# Nanobody designs against a UPF0758 domain-containing protein

The target is a UPF0758 domain-containing protein from an unclassified Planctomycetota bacterium.

Target sequence: MKKDYKHPGGKLRRLGPSCCTDKELLAIIINSGTKNLTAEQIAEKLLDKFGMVYNFAGKMLKELMEVEGIGAVKATQIAAIFELTKRIIRHIESQ

Starting nanobody, numbered sequentially: DVQLVESGGGLVQPGGSLRLSCAASESRLSRLIMAWYRQGPGEQRELVAVINMNGNANYADSVKGRFTISRDNAKNMVYLLMSNLRPEDTAVYYCNRLFYDPWGQGTQVTVSS

This is the structural model for those sequences.
């Protein structure tokens, strides 16, 4: 049990993505921590600053990078995912 | 474009209730993911509620249990029922498609004794 749920990536693979929290999904996307912070701790700081994950959409890269542990690469990954999400939503709405 | 007009704002005492309305100009509402946002004085606009095409809703922690988003696709309307209002709920409230950039005028809600 502890081994299976120790890391969000392992949880997702065993139980599926719908069983993961927003924090856990963000941690998987961020992929890695820093010297001082785990990926889950960084994800938690993102949620604390911006609230719901929906509020990440449209944030400038420099706003995302104000969060400890978010550098240019992680901010770019977050921005790219939300741009893809916007495109999927717009496509679905146009059906 | 779908034009959206917010209404129903006003002055209300703490603990009071208010229902905001959002009228869509076209009959495409059933295909849209709709949201209510608010912007308090000197604050950034924040999402407070979202409702998907199936009627499933999600809420910011700050309003959970007090606000209810709903939709009436036949009437091209989205609603926000606000209960147990507090001074911190004072804001301009906006209705919009999720993640859509153009914004309407919004409707002012003021919670004050």
């Amino acid at each position: 049990m502890k081994k299976d749920y120790k890391h969000p990536g392992g949880k997702l693979r065993r139980l599926g993505p719908s069983c993961c929290t927003d924090k856990e999904l963000l941690a998987i996307i961020i992929n890695s921590g820093t010297k001082n912070l785990t990926a889950e701790q960084i994800a938690e700081k993102l949620l604390d600053k911006f609230g719901m994950v929906y509020n990440f959409a449209g944030k400038m890269l420099k706003e995302l990078m104000e969060v400890e542990g978010i550098g240019a690469v992680k901010a770019t990954q977050i921005a790219a995912i939300f741009e893809l999400t916007k495109r999927i939503i717009r496509h679905i709405e146009s059906q | 474009d779908v034009q959206l007009v917010e209404s129903g704002g006003g002055l209300v005492q703490p603990g009071g209730s208010l229902r905001l309305s959002c009228a869509a100009s076209e009959s495409r509402l059933s295909r849209l993911i709709m949201a209510w946002y608010r912007q308090g004085p000197g604050e950034q606009r924040e999402l407070v509620a979202v409702i998907n095409m199936n009627g499933n809703a999600n809420y910011a922690d700050s309003v959970k249990g007090r606000f209810t988003i709903s939709r009436d696709n036949a009437k091209n309307m989205v609603y926000l029922l606000m209960s147990n209002l507090r001074p911190e709920d004072t804001a301009v409230y906006y209705c919009n498609r999720l993640f859509y950039d153009p914004w309407g005028q919004g409707t002012q809600v003021t919670v004050s004794s």

All structures here are computed, so every effect on binding is a prediction rather than a measurement.

## R97S+F99M

Both edits fall in CDR3 of the starting nanobody, which is the template until a design improves on it. Arg97 forms a salt bridge with target Glu93, close to the target's like-charged Arg90. Phe99 lies against target Tyr54, Ala57, Lys86 and Ile89.

By the model, this design is far less likely to bind, and it has no reliable pose. Removing a charge pair and an aromatic ring together may weaken CDR3's hold, but their effects cannot be separated.

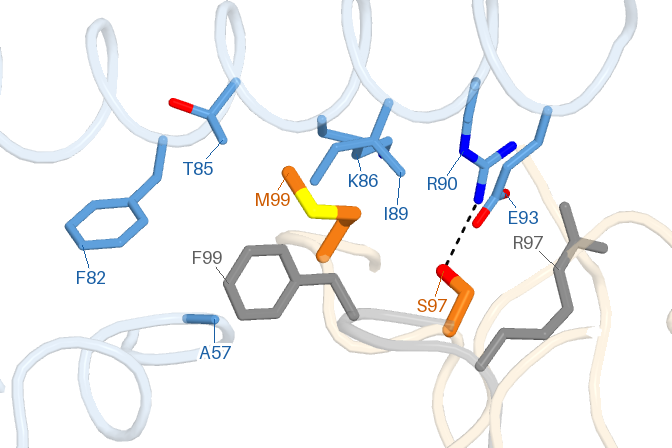
R97S+F99M near target Lys86, Ile89, Arg90 and Glu93, with old side chains gray, new ones orange and target residues blue. These views use one predicted model apiece and draw its polar contacts as dashes; the discussion ignores those that don't recur across predictions.

## N58I

Asn58, in CDR2, only grazes target Met52 and Tyr54.

The predicted likelihood of binding is about unchanged, and the template stays. Ile58 makes no lasting contact, so its hydrophobic surface seems to go unused. Elsewhere, binder Arg45 gains a backbone hydrogen bond to target Lys59 and binder Arg97 settles against target Arg90, while binder Arg31 lets go of target Gln95.

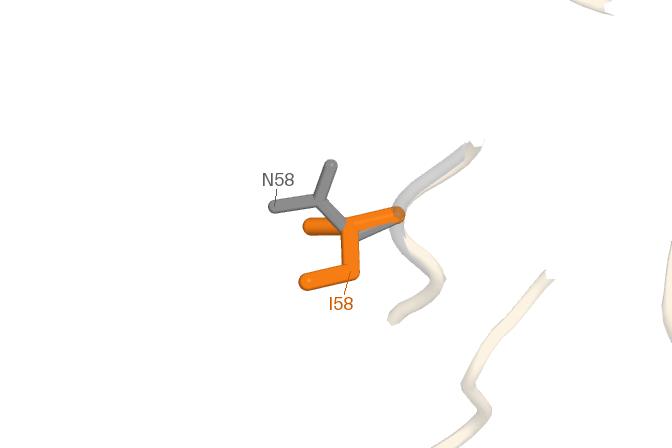
N58I, with the old binder laid onto the new pose and no target residue close enough to draw.

## L98N

Leu98, in CDR3, rests on target Tyr54, and its backbone hydrogen-bonds to target Arg90.

The model makes binding far less likely and cannot place the nanobody with confidence. Asparagine is close to leucine in size, but its polar amide is probably a poor partner for this stretch of aromatic surface.

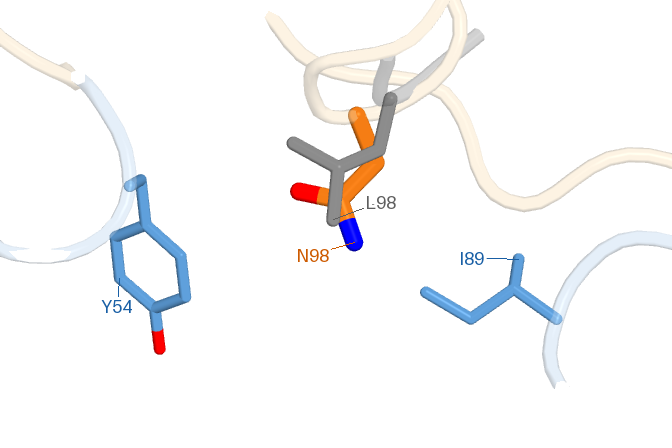
L98N beside target Tyr54 and Ile89.

## I33N

In CDR1, Ile33 packs against target Ile89 and makes a backbone hydrogen bond to target Glu93.

This design is less likely to bind, by the model, and its pose is uncertain. Any residue here could in principle keep the backbone bond, so the likelier cost is the loss of a nonpolar partner for target Ile89.

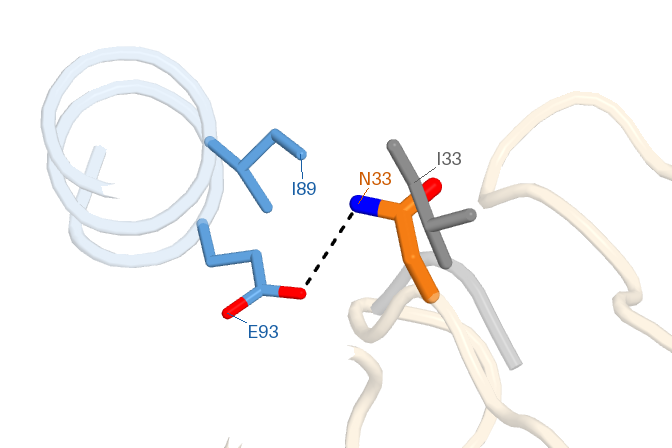
I33N beside target Ile89 and Glu93.

## Y59F+R97D

Tyr59, in CDR2, brushes target Met52. Arg97 supplies the salt bridge to target Glu93.

Binding becomes far less likely in the model, with no dependable pose. Aspartate might suit nearby target Arg90, but it would also put a negative charge by target Glu93. That repulsion is a plausible cause, though the lost hydroxyl of Tyr59 may contribute.

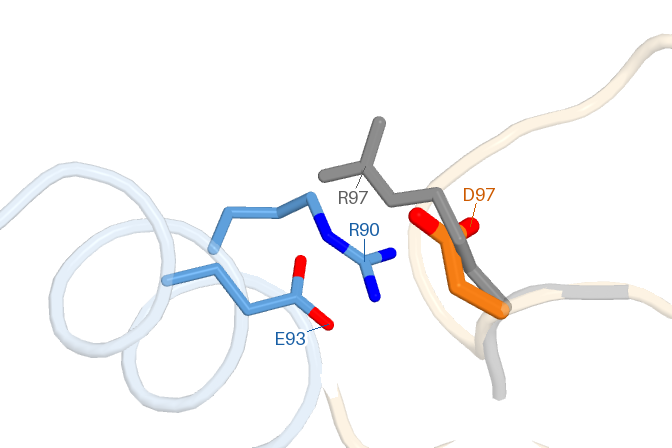
R97D near target Arg90 and Glu93, with the variant laid onto the earlier design's pose.

## L98T+F99I

These CDR3 neighbors both touch target Tyr54. Leu98 also has its backbone bond to target Arg90, and Phe99 extends to target Ala57, Lys86 and Ile89.

The pair leaves the nanobody far less likely to bind, by the model, and no convincing complex emerges. Both replacements are smaller and branch at the beta carbon, which could reduce packing and alter the loop's shape. Neither edit can be singled out.

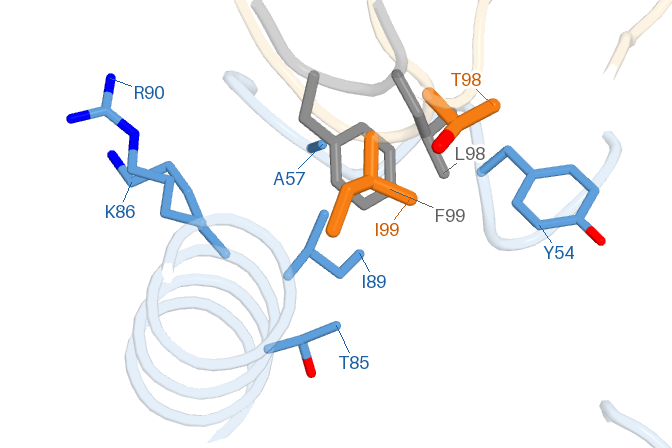
L98T+F99I among target Tyr54, Ala57, Thr85, Lys86, Ile89 and Arg90.

## I33V+Y100F

Ile33 lies on target Ile89, with its backbone bonded to target Glu93. Tyr100, in CDR3, has only slight contact with target Arg90.

Although both edits are conservative, the model finds the design far less likely to bind and gives no trustworthy pose. Valine may cover target Ile89 less well, or the Tyr100 hydroxyl may help support the loop. The contacts do not settle the matter.

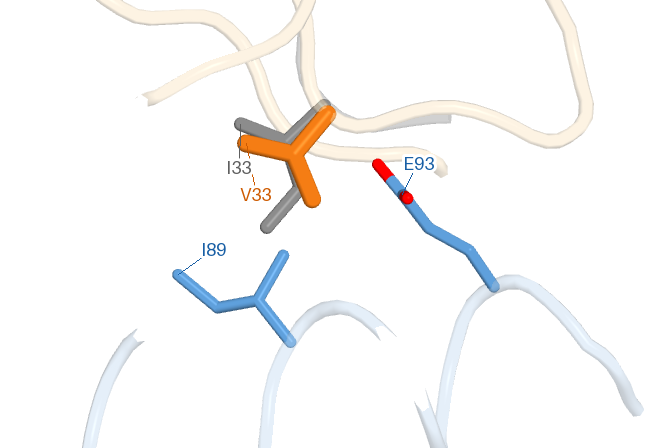
I33V beside target Ile89 and Glu93.

## N58D

This edit swaps an amide for a carboxylate at Asn58, which is in marginal contact with target Met52 and Tyr54.

The design is more likely to bind, by the model, and becomes the template. Asp58 touches the same residues just as lightly, so the contacts do not explain the gain. A carboxylate may be a better prospective partner for the hydroxyl of target Tyr54.

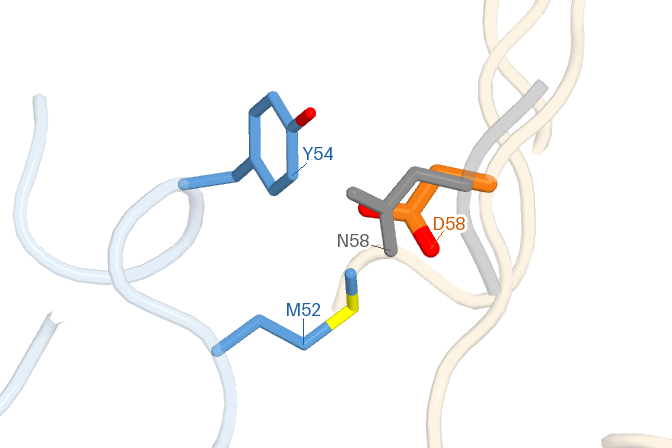
N58D near target Met52 and Tyr54.

## R31Y

Arg31, in CDR1, lies along the target's last residue, Gln95, and hydrogen-bonds to its backbone.

The model rates this design less likely to bind than the N58D template. Tyr31 gives up Gln95 and only skims target Glu93, although binder Arg97 gains packing on target Arg90. A bulky, rigid ring may fit poorly beside the polar end of the target chain.

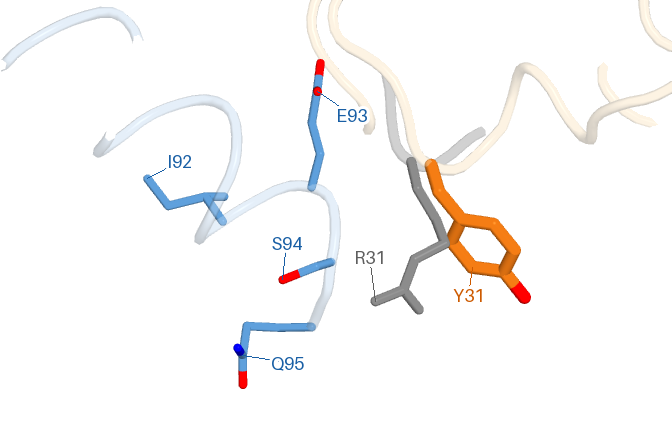
R31Y near target Ile92, Glu93, Ser94 and Gln95.

## D58L+R97Y

Asp58 sits at the fringe of target Met52 and Tyr54, while Arg97 pairs with target Glu93.

With both replaced, the nanobody is far less likely to bind, by the model, and has no credible pose. Tyrosine cannot form the salt bridge, and leucine removes the carboxylate that helped earlier. Either loss, or both, could be responsible.

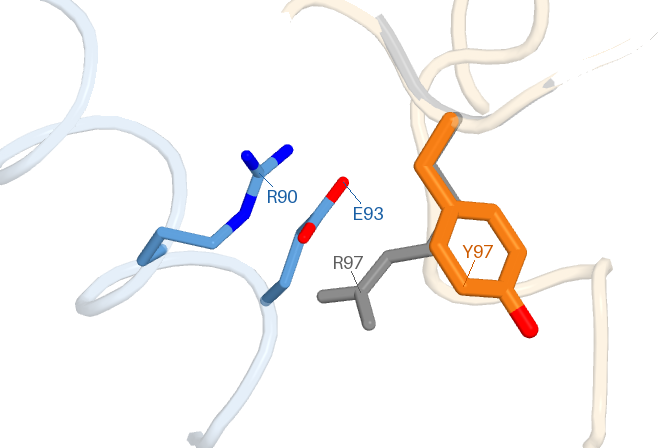
R97Y near target Arg90 and Glu93, with the variant laid onto the earlier design's pose.

## I33F+M34I

In the current template, Ile33 holds the target only through its backbone bond to Glu93. Its CDR1 neighbor Met34 has no consistent target contact.

The modeled chance of binding rises, and both edits join N58D in the template. Phe33 keeps the backbone bond and packs against target Ile89 and Glu93, while binder Arg97 comes to rest on target Arg90. Ile34 stays off the target. The larger ring plausibly covers more of the helix, but Ile34 could help by shaping the loop, so the credit belongs to the pair.

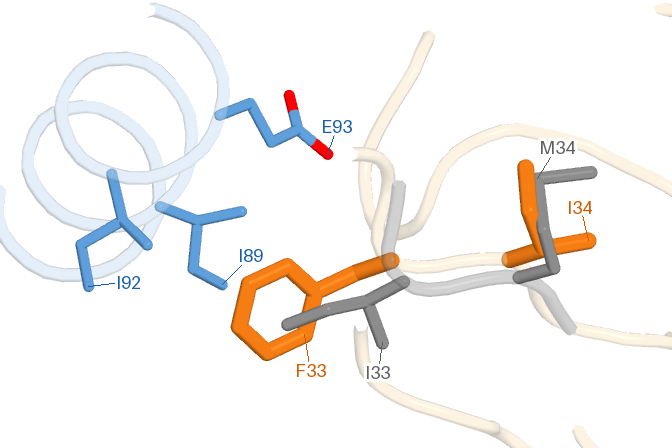
I33F+M34I near target Ile89, Ile92 and Glu93.

## R31S

Arg31 still runs alongside target Gln95 and bonds to its backbone.

The design is about as likely to bind as the template, by the model, and the edit is not kept. Ser31 loses Gln95 and makes only a glancing contact with target Glu93. The Gln95 contact therefore looks dispensable, which suggests that tyrosine's earlier cost came from the ring itself.

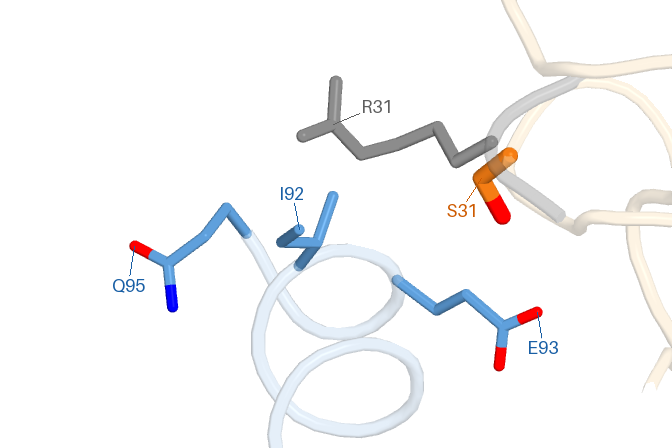
R31S near target Ile92, Glu93 and Gln95.

## L98Y

Leu98 contributes side-chain packing on target Tyr54 and a backbone bond to target Arg90.

The model judges binding far less likely and finds no firm pose. Tyrosine may be too large for the space between target Tyr54 and Ile89. Together with the asparagine result, this suggests a site that selects for both size and nonpolar character.

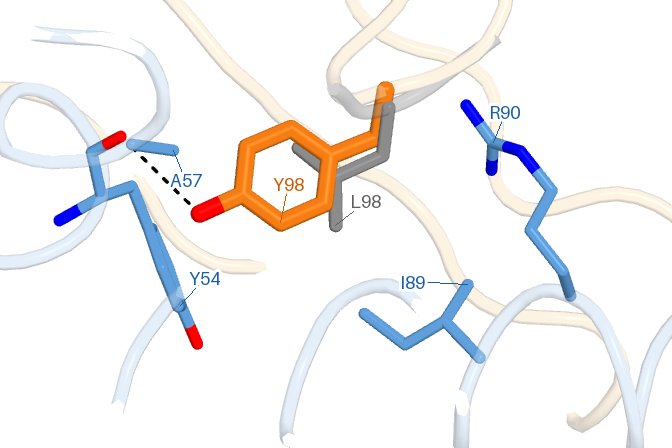
L98Y among target Tyr54, Ala57, Ile89 and Arg90.

## L32V

Leu32, in CDR1, leans against target Glu93.

Shortening it makes the nanobody less likely to bind, by the model. Val32 still packs on Glu93, but neighboring binder Arg31 loses its hydrogen bond to target Gln95. Since R31S sheds that bond at no clear cost, the loss may simply signal a less favorable seating of CDR1.

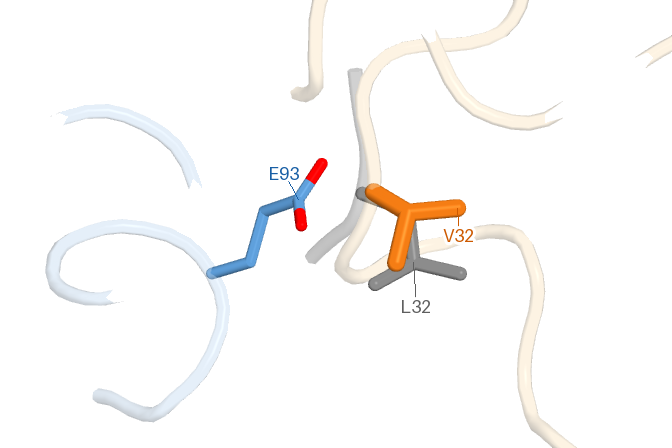
L32V beside target Glu93.

## N52F

Asn52, in CDR2, makes no persistent contact with the target.

By the model, the design is more likely to bind, and it takes over as the template. Phe52 packs against target Tyr54. Binder Phe33 now also reaches target Ile92, and binder Phe99 adds target Phe82 and Thr85. The new ring probably fills unused space beside Tyr54 and helps the other loops sit closer to the target.

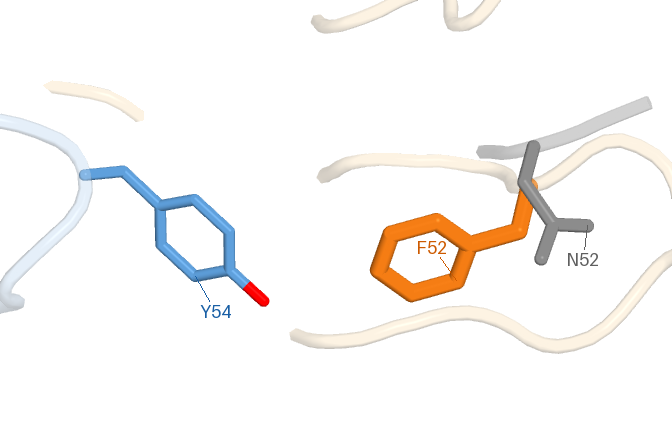
N52F beside target Tyr54.

## D58F

In the template carrying Phe52, Asp58 both packs on target Tyr54 and hydrogen-bonds to it.

This design is far less likely to bind, according to the model. Phe58 touches Tyr54 but cannot make the hydrogen bond. Binder Val50 loses its packing on target Tyr54, and binder Arg97 its packing on target Arg90. Framework Gln44 trades a hydrogen bond to target Glu63 for contact with target Phe50. The lost bond and the extra bulk together probably shift the interface.

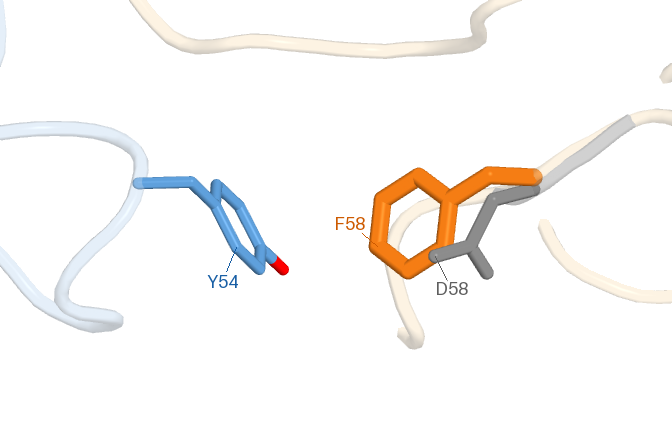
D58F beside target Tyr54, with the old binder laid onto the new pose.

## F52L+D58P

Phe52 and Asp58 both lie against target Tyr54, and Asp58 also hydrogen-bonds to it.

The model puts this design below the template, as less likely to bind. Leu52 has no stable target contact, and Pro58 only brushes target Met52 and Tyr54. In CDR3, Asp101 loses its salt bridge to target Lys86. A looser hold on Tyr54 is the likely reason, though the share of each edit is unknown.

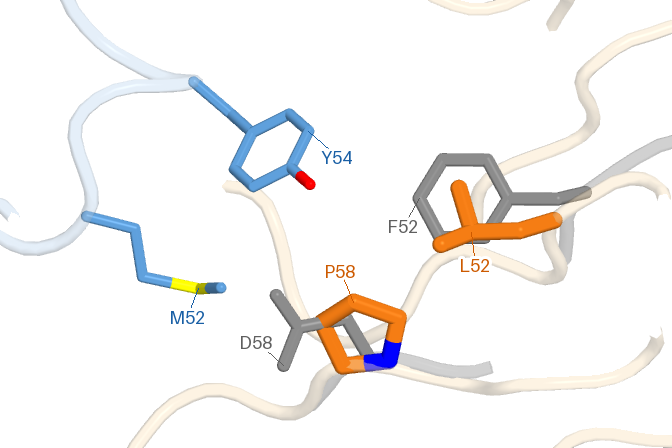
F52L+D58P near target Met52 and Tyr54.

## F99I

Phe99 now spans target Tyr54, Ala57, Phe82, Thr85, Lys86 and Ile89.

With isoleucine here, the nanobody is less likely to bind, by the model, and the template is retained. Ile99 keeps target Ala57, Lys86 and Ile89 and gains a backbone hydrogen bond to target Arg90, but it no longer reaches target Tyr54, Phe82 or Thr85. The smaller side chain seems to underfill a site that suits a broad ring.

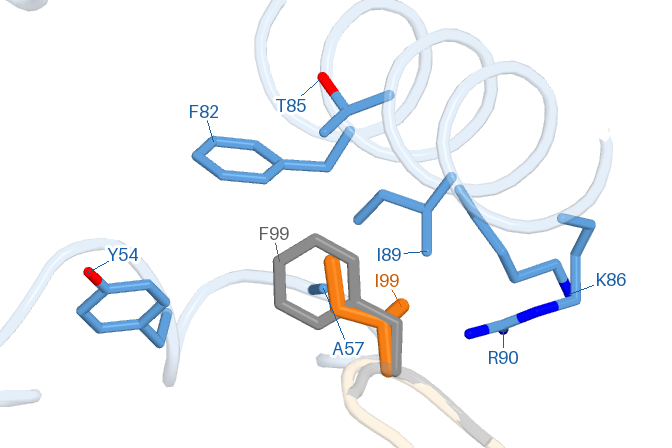
F99I among target Tyr54, Ala57, Phe82, Thr85, Lys86, Ile89 and Arg90.

## The best design

The best design carries I33F+M34I+N52F+N58D. By the model it is far more likely to bind than the starting nanobody, though confidence in its interface is only moderate.

Final sequence: DVQLVESGGGLVQPGGSLRLSCAASESRLSRLFIAWYRQGPGEQRELVAVIFMNGNADYADSVKGRFTISRDNAKNMVYLLMSNLRPEDTAVYYCNRLFYDPWGQGTQVTVSS

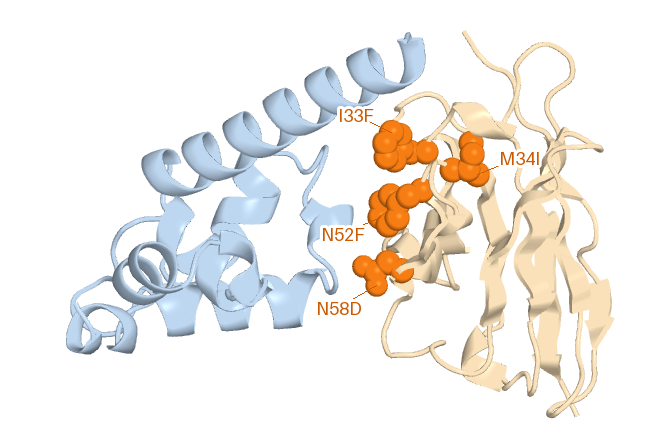
The whole final complex, with the target pale blue, the binder pale orange and side chains that differ from the start as orange spheres.

## What the predictions favor

The predictions favor nonpolar cover for target Tyr54 and Ile89. Binder Leu47, Val50, Phe52, Leu98 and Phe99 surround Tyr54, and Asp58 adds a hydrogen bond to it. Position 98 prefers leucine, while 52 and 99 do best with phenylalanine. Phe33, introduced together with Ile34, covers target Ile89, Ile92 and Glu93, and position 32 prefers leucine to valine.

Around this core, binder Arg97 pairs with target Glu93 and binder Asp101 with target Lys86, while framework Gln44 hydrogen-bonds to target Lys59 and Glu63. Every design lacking Arg97 fares far worse in the model, although each also carries a second edit. Binder position 31 tolerates either arginine or serine.

The predictions argue against a ring at binder position 31 or 58, asparagine at 33, a polar or larger residue at 98, and a smaller one at 99.